# Mutating a nanobody against a phage tail protein

The starting design is a 123-residue nanobody that takes up no reliable position on its target, a phage tail protein from Entomomonas moraniae (possibly a single domain of it). All structures and outcomes here come from computation, not experiment.

Target sequence: MVAIEGILPYPIKYEGKLFKPPPDTPWIEIKHIPTTTEPLQTVEKLGGILQIDINHPLDTSAPKLLEDADKVKARLRPHVRFEYNGQSFTVRKVDYSQILIKDNYNVIHLSIYYKATINF

Starting nanobody: QVQLVESGGGLAQAGGSLRLSCAASGRTSSIKVMAWFRQPPGKEREFVAAGNWSYGRTYYADSVKGRFTISRDNAKNTVYLQMNSLKPEDTAVYYCAASLGYNPFYPEDLDYWGQGTQVTVSS

Here is the predicted structure of the unmutated complex.
Amino acid sequence: MVAIEGILPYPIKYEGKLFKPPPDTPWIEIKHIPTTTEPLQTVEKLGGILQIDINHPLDTSAPKLLEDADKVKARLRPHVRFEYNGQSFTVRKVDYSQILIKDNYNVIHLSIYYKATINF
Amino acid sequence: QVQLVESGGGLAQAGGSLRLSCAASGRTSSIKVMAWFRQPPGKEREFVAAGNWSYGRTYYADSVKGRFTISRDNAKNTVYLQMNSLKPEDTAVYYCAASLGYNPFYPEDLDYWGQGTQVTVSS
């Protein structure tokens, strides 16, 4: 079971919580986008996206940001189980964006596509 | 399971210096960051400085940047706050804190707290 919060050693912005990005250090944003489609036959067919944005100061080189993204993807291989906010999920796939510039940071967006599991 | 003990507080004149110490004991290997907070009279506890020593990062509140320096003695599990160019506005109870996570900025992010040490800066 992988804990998302422990993969990278950076401060985390959570949805709905106050957070001021540090001006000269990397930080992470986590957003949870559950799927709202499909009347479901079982809970195991519920899915969604855990979005992880890795932010580096603008003076950080592209290889450093990509290295962080690679660490996350290496921990979250398909079929790996992970825990976030007290819930258990199974990875379907992880996709990256290209590197973007946003609000004085270099940013890469990771989309962790998952299926939910029910703890019995 | 982690105990934090502050020392080094006291009375200083404006423009002076003080050095605070925070000794950590117990199961300290799980600590990711250590921080200093302060509570001025009649105000909420506020962030001062923090260090993530495994990644080599330090953080400072804007009000203390350039005047205060956080440092660590790995051999003694001790964190220091060197406070230079003190101002009356720095008067507060200073708390050492530690987190099992990497967020040091808000009191609710910290898992362990010391008892506090008073710093008083007269004009």
């Amino acid at each position: 079971m992988v804990a998302i919060e422990g993969i990278l050693p950076y401060p985390i912005k959570y949805e709905g919580k106050l957070f001021k990005p540090p001006p000269d250090t990397p930080w992470i944003e986590i957003k949870h986008i559950p799927t709202t489609t499909e009347p479901l036959q079982t809970v195991e067919k519920l899915g969604g996206i855990l979005q992880i944005d890795i932010n580096h100061p603008l003076d950080t080189s592209a290889p450093k940001l990509l290295e962080d993204a690679d660490k996350v993807k290496a921990r979250l291989r398909p079929h790996v189980r992970f825990e976030y906010n007290g819930q258990s999920f199974t990875v379907r796939k992880v996709d990256y964006s290209q590197i973007l510039i946003k609000d004085n940071y270099n940013v890469i967006h990771l989309s962790i596509y998952y299926k939910a599991t029910i703890n019995f | 399971q982690v105990q934090l003990v502050e020392s080094g507080g006291g009375l200083a004149q404006a423009g002076g210096s003080l050095r605070l110490s925070c000794a950590a004991s117990g199961r300290t290997s799980s600590i990711k960051v250590m921080a200093w907070f302060r509570q001025p009279p009649g105000k909420e506890r506020e962030f001062v400085a923090a260090g993530n020593w495994s990644y080599g990062r330090t953080y400072y509140a804007d009000s203390v940047k350039g005047r205060f320096t956080i440092s660590r003695d790995n051999a003694k599990n001790t964190v220091y706050l060197q406070m230079n160019s003190l101002k009356p506005e720095d008067t507060a109870v200073y708390y050492c804190a530690a987190s099992l996570g990497y967020n040091p900025f808000y009191p609710e992010d910290l898992d362990y707290w010391g008892q506090g040490t008073q710093v008083t800066v007269s004009s």

Numbering runs sequentially along each chain, without an antibody scheme. Every mutation is in the nanobody, and each variant is built on and compared with the current lead, initially the starting design.

## Y59->T

Y59 lies in CDR2 and has no dependable contacts. Is Y59->T worth making?

Probably not; binding is predicted to fall. The nanobody still has no settled pose, so contacts cannot explain why.

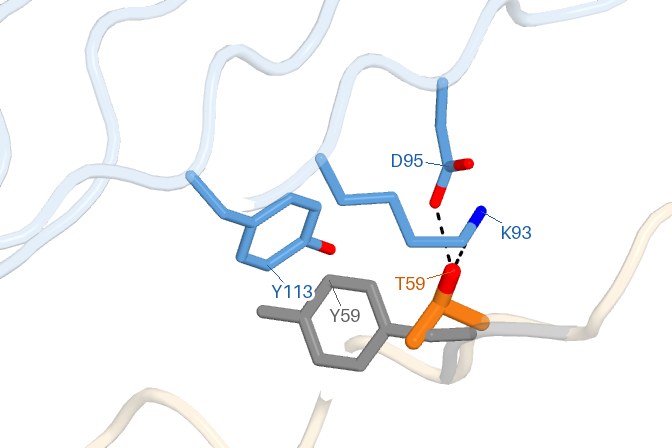
Y59->T near target K93, D95 and Y113, with the old binder laid onto the new pose (old side chain gray, new one orange, target residues blue). Each close-up shows one of several predicted models, with close polar atoms joined by dashes; the discussion ignores those that don't recur across predictions.

## Y59->F

Does binding get better or worse if the same unplaced tyrosine loses only its hydroxyl?

Worse, most likely. Again there is no trustworthy pose to interpret.

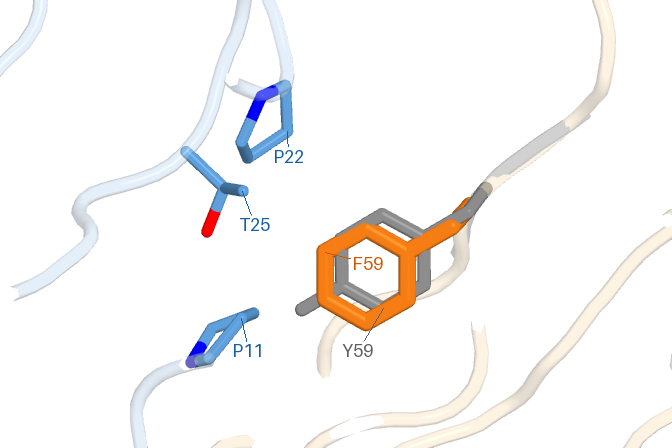
Y59->F with target P11, P22 and T25.

## S54->R + P104->W

Neither S54 in CDR2 nor P104 in CDR3 has a defined partner. Would these mutations make the binder better?

Probably, yes, and by a large predicted margin. A pose emerges in which W104 packs against target P22 and R54 grazes target P9. Aromatic rings stack well on proline, so the tryptophan may provide an anchor, though neither mutation is tested alone. This becomes the current lead.

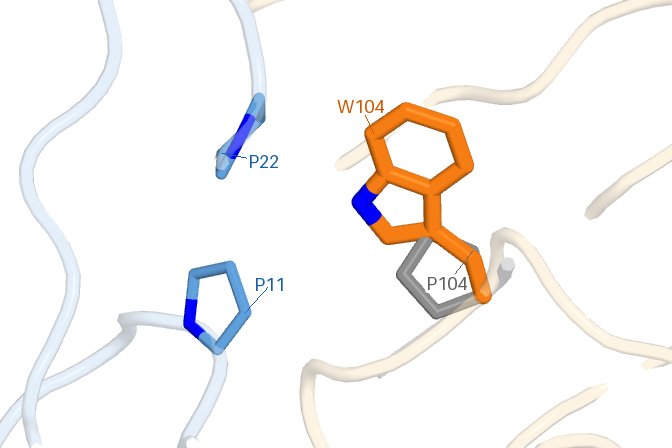
P104->W with target P11 and P22.

## Y106->I

Y106 in CDR3 rests on target L18 and F19. What is Y106->I likely to do to binding?

Likely enhance it. I106 contacts target L18 and K20, and the pose shifts: nanobody F105 gains target P21, P22 and P23, while nanobody N52 loses a hydrogen bond to the target P9 backbone. The more compact side chain may let its neighbor settle onto the prolines. I106 is carried forward.

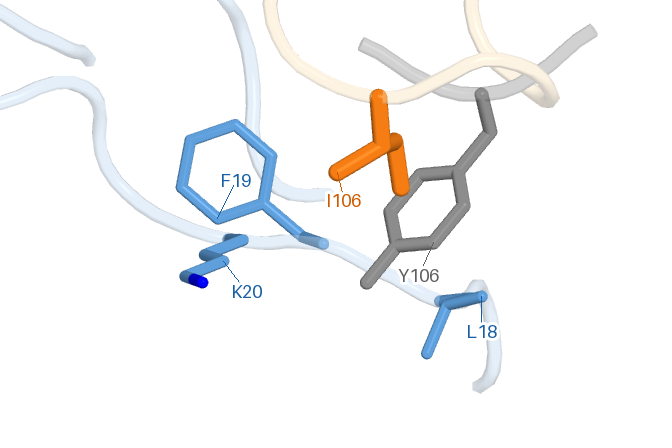
Y106->I with target L18, F19 and K20.

## Y59->D + F105->M + I106->V

Y59 grazes target T25, F105 lies along target K20 to P23, and I106 covers target L18 and K20. Does this trio strengthen binding?

No, predicted binding is far worse. M105 keeps the same partners, but V106 loses K20. D59 gains hydrogen bonds to target D24 and T25, yet puts its negative charge beside that of D24. Repulsion and thinner packing could both contribute.

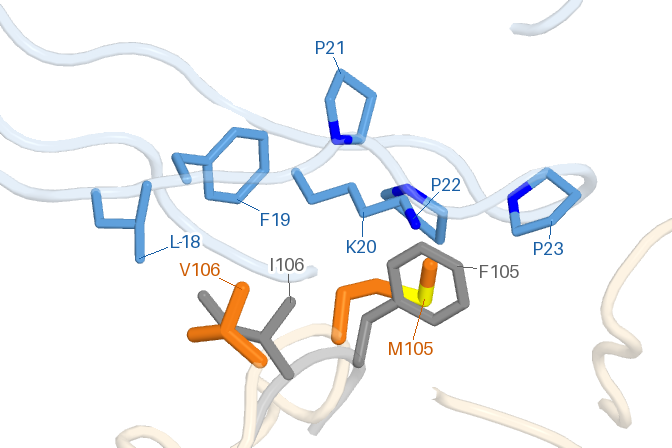
F105->M and I106->V with target L18 through P23.

## R57->A + Y102->F + W104->Y

R57 in CDR2 brushes target Y10. In CDR3, Y102 packs against target P9 and Y10, and W104 against target P22. If adopted, would these mutations be worth keeping?

No, modelled binding declines. A57 meets target T25 and F102 keeps its partners, but Y104 moves to target P11. In the shifted pose, nanobody F105 loses target P21 to P23, a plausible source of the decline.

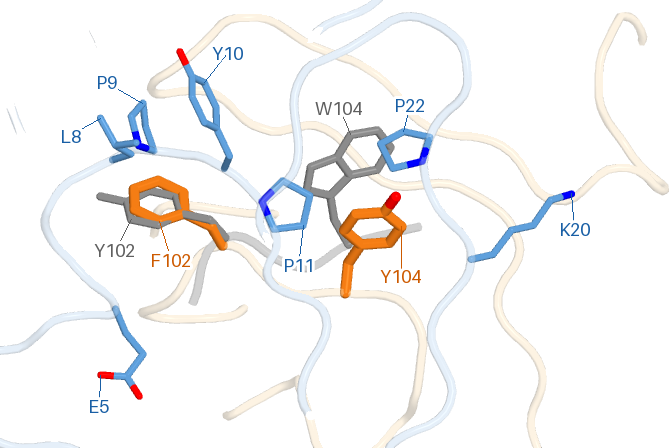
Y102->F and W104->Y with target E5, L8 through P11, K20 and P22.

## Y55->G + N103->I

Y55 in CDR2 rests on target P9. N103 in CDR3 packs against target P11 and hydrogen-bonds to the target I12 backbone. Is this pair worthwhile?

Probably not; binding is predicted to fall sharply, and the pose becomes unreliable. Isoleucine's side chain cannot hydrogen-bond and glycine offers no ring for packing, so either could be responsible.

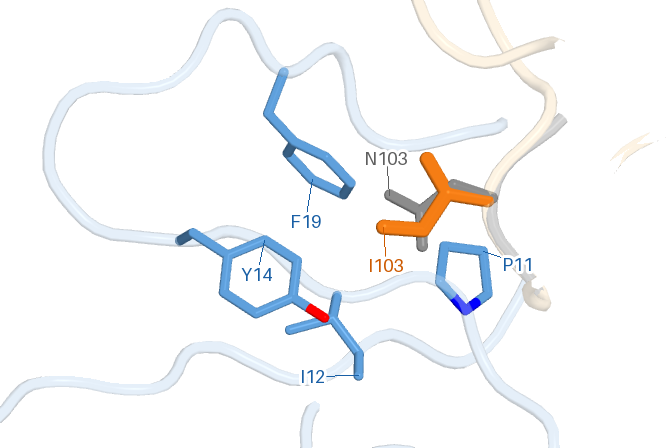
N103->I, laid onto the earlier design's pose, with target P11, I12, Y14 and F19.

## Y55->G + N103->S

Here Y55, on target P9, again becomes glycine, while N103, bonded to target I12, becomes a small polar residue. Is binding better or worse?

Much worse, most likely. G55 has no lasting contact, and S103 touches target F19 without the I12 bond. The pose shifts, pulling nanobody Y102 off target P9 and Y10. Serine may be too short to replace asparagine, although the glycine clouds that reading.

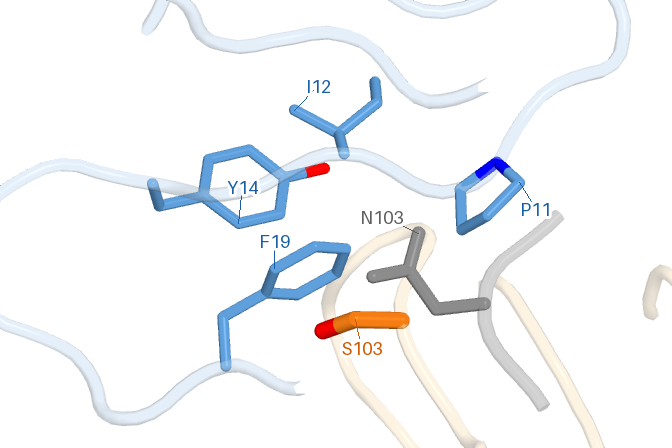
N103->S with target P11, I12, Y14 and F19.

## N103->H + F105->I

N103 holds target P11 and I12, and F105 spans target K20 to P23. Would replacing both improve the binder?

Probably not; the prediction is far worse, with no dependable pose. Histidine's bulk and the loss of the phenyl ring are both possible causes.

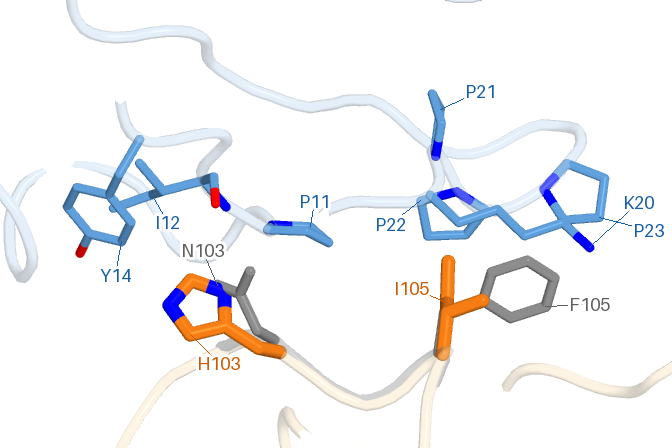
N103->H and F105->I, laid onto the earlier design's pose, with target P11, I12, Y14 and K20 through P23.

## N52->R + Y102->S + F105->L

N52 in CDR2 only skims target P9, while Y102 covers target P9 and Y10 and F105 covers target K20 to P23. What is this combination likely to do to binding?

Likely diminish it greatly. No reliable pose remains, perhaps because two rings that lie on prolines disappear together.

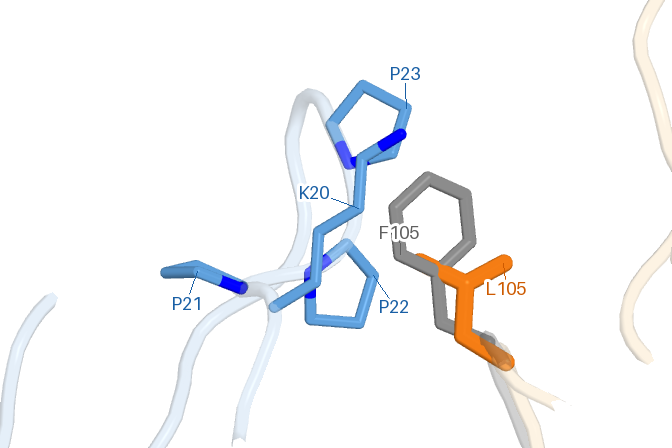
F105->L with target K20 through P23.

## Y55->N + Y102->S + I106->Y

Y55 and Y102 both contact target P9, Y102 also meets target Y10, and I106 touches target L18 and K20. Does this variant bind better?

No, it is predicted to bind far worse. The pose shifts, with N55 on target G6, S102 hydrogen-bonded to target E5 and Y14, and Y106 along target K20 to P22. Nanobody W104 loses target P22, and F105 loses target K20 and P21. Even new salt bridges, from nanobody K32 and R54 to target E5 and E83 respectively, apparently cannot repay that packing.

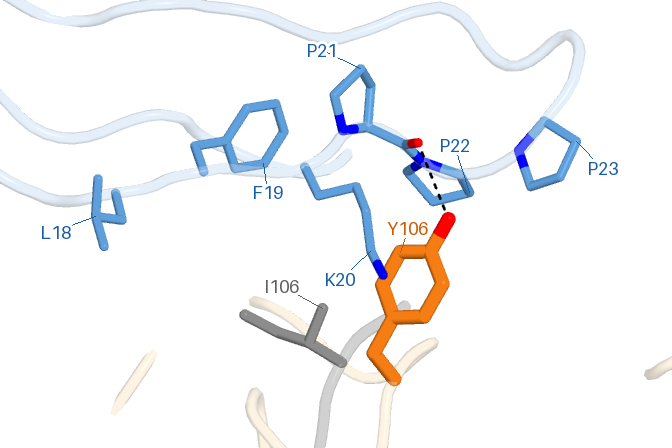
I106->Y with target L18 through P23.

## N103->D

N103 sits on target P11 and bonds to the target I12 backbone. Would the similarly shaped aspartate be worth keeping?

No, computed binding declines steeply and the pose is no longer reliable. Aspartate adds a charge and lacks the amide NH2, which suggests that this site needs a neutral hydrogen-bond donor of asparagine's shape.

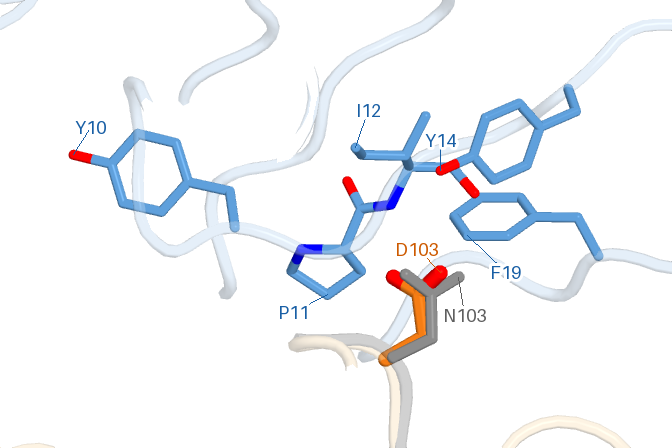
N103->D, laid onto the earlier design's pose, with target Y10, P11, I12, Y14 and F19.

## F105->V

F105 stretches across target K20 to P23. Is F105->V worth making?

Probably not; a large loss of binding is predicted. V105 reaches target K20 and P22 but misses P21 and P23. It seems that hydrophobicity is not enough without a broad ring.

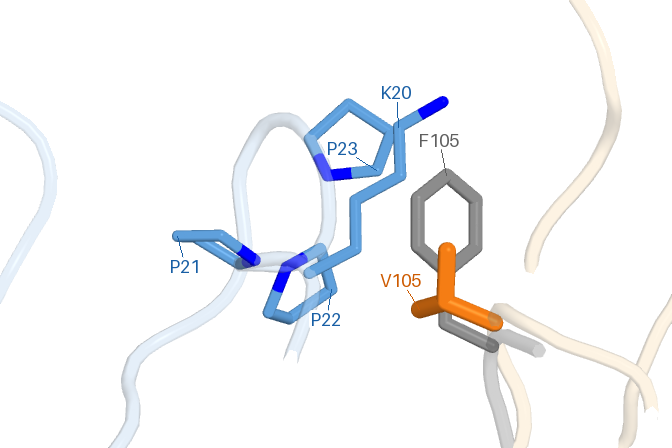
F105->V with target K20 through P23.

## W53->F + Y55->D + Y59->T

In CDR2, W53 has no lasting contact, Y55 rests on target P9, and Y59 grazes target T25. With all three replaced, does the nanobody hold the target more tightly or less?

More tightly, most likely. F53 stays clear of the target, D55 keeps target P9, and T59 packs against target P23. Nanobody N52 regains its bond to the target P9 backbone, and R54 bonds to the backbone of target G6 and I7. Smaller side chains may let CDR2 sit closer, but no single mutation can be credited. All three enter the current lead, including Y59->T, which looked unfavorable alone before there was a settled pose.

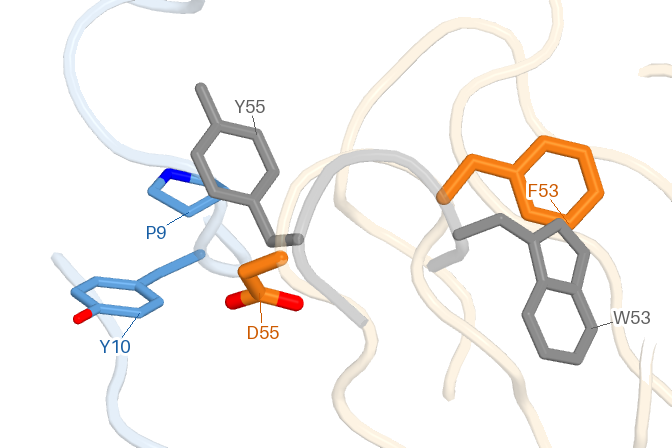
Y55->D and W53->F with target P9 and Y10.

## N52->L + E108->K

N52 hydrogen-bonds to the target P9 backbone, and E108 in CDR3 leans on target L18. Would this pair make the binder better?

Probably not; it looks far worse in the model. K108 still meets L18, but L52 only skims P9. Nanobody R54 also loses its bond to target I7, while D55 and R57 leave target P9 and P26 respectively. Losing the amide may loosen CDR2, though the charge reversal could matter too.

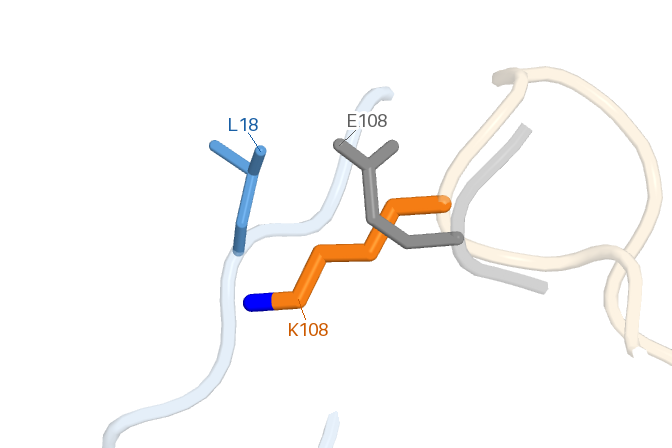
E108->K with target L18.

## I106->A

I106 packs against target L18 and K20. What is alanine likely to do to binding?

Likely diminish it greatly. A106 makes no stable contact, and nanobody E108 loses target L18 as well. A methyl group is presumably too short to cover this patch.

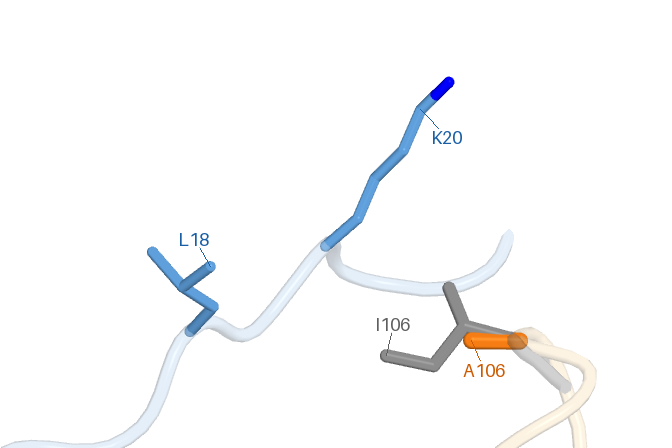
I106->A with target L18 and K20.

## F105->L

F105 lies on target K20 to P23. Does leucine, introduced by itself, improve binding?

No, predicted binding is far worse. L105 keeps target K20, P22 and P23 but loses P21, and nanobody E108 comes off target L18. Like valine, leucine seems a poor substitute for a flat ring.

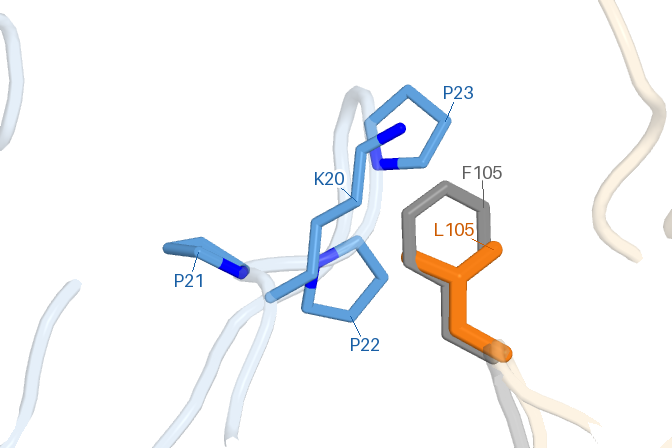
F105->L with target K20 through P23.

## What this target wants from a binder

The best design overall carries W53->F + S54->R + Y55->D + Y59->T + P104->W + Y106->I. It has a confidently modelled interface and is predicted to bind far better than the start.

Final nanobody: QVQLVESGGGLAQAGGSLRLSCAASGRTSSIKVMAWFRQPPGKEREFVAAGNFRDGRTTYADSVKGRFTISRDNAKNTVYLQMNSLKPEDTAVYYCAASLGYNWFIPEDLDYWGQGTQVTVSS

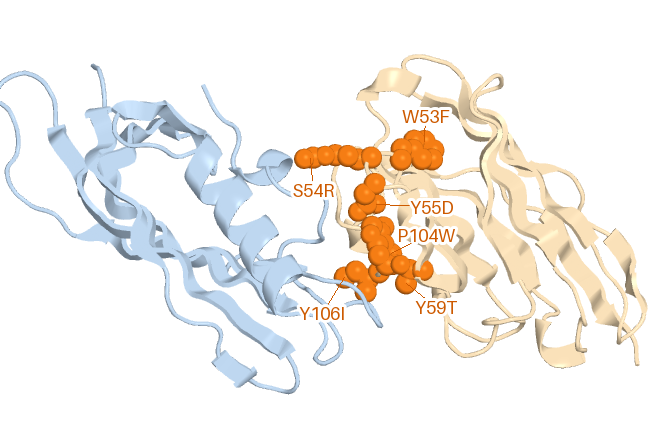
The final complex, with the target pale blue, the nanobody pale orange and side chains that differ from the start as orange spheres.

The predictions favor a CDR3 that covers the target's proline-rich loops with rings: Y102 on target P9 and Y10, W104 on target P11 and P22, and F105 along target K20 to P23. They also favor asparagine at 103, bonded to the target I12 backbone, and a medium-sized hydrophobe, isoleucine, at 106 against target L18 and K20. Single mutations support the choices at 103, 105 and 106, whereas 102 and 104 are changed only in combinations.

In CDR2, the favored design uses polar side chains to reach exposed target backbone, N52 to P9 and R54 to G6 and I7, with compact residues at 55 and 59. Framework K65 adds a salt bridge to target D24.

The predictions argue against replacing N103, putting an aliphatic residue at 105, or using alanine or tyrosine at 106. More tentatively, they disfavor an acid beside target D24, and new polar contacts gained at the expense of packing on the prolines.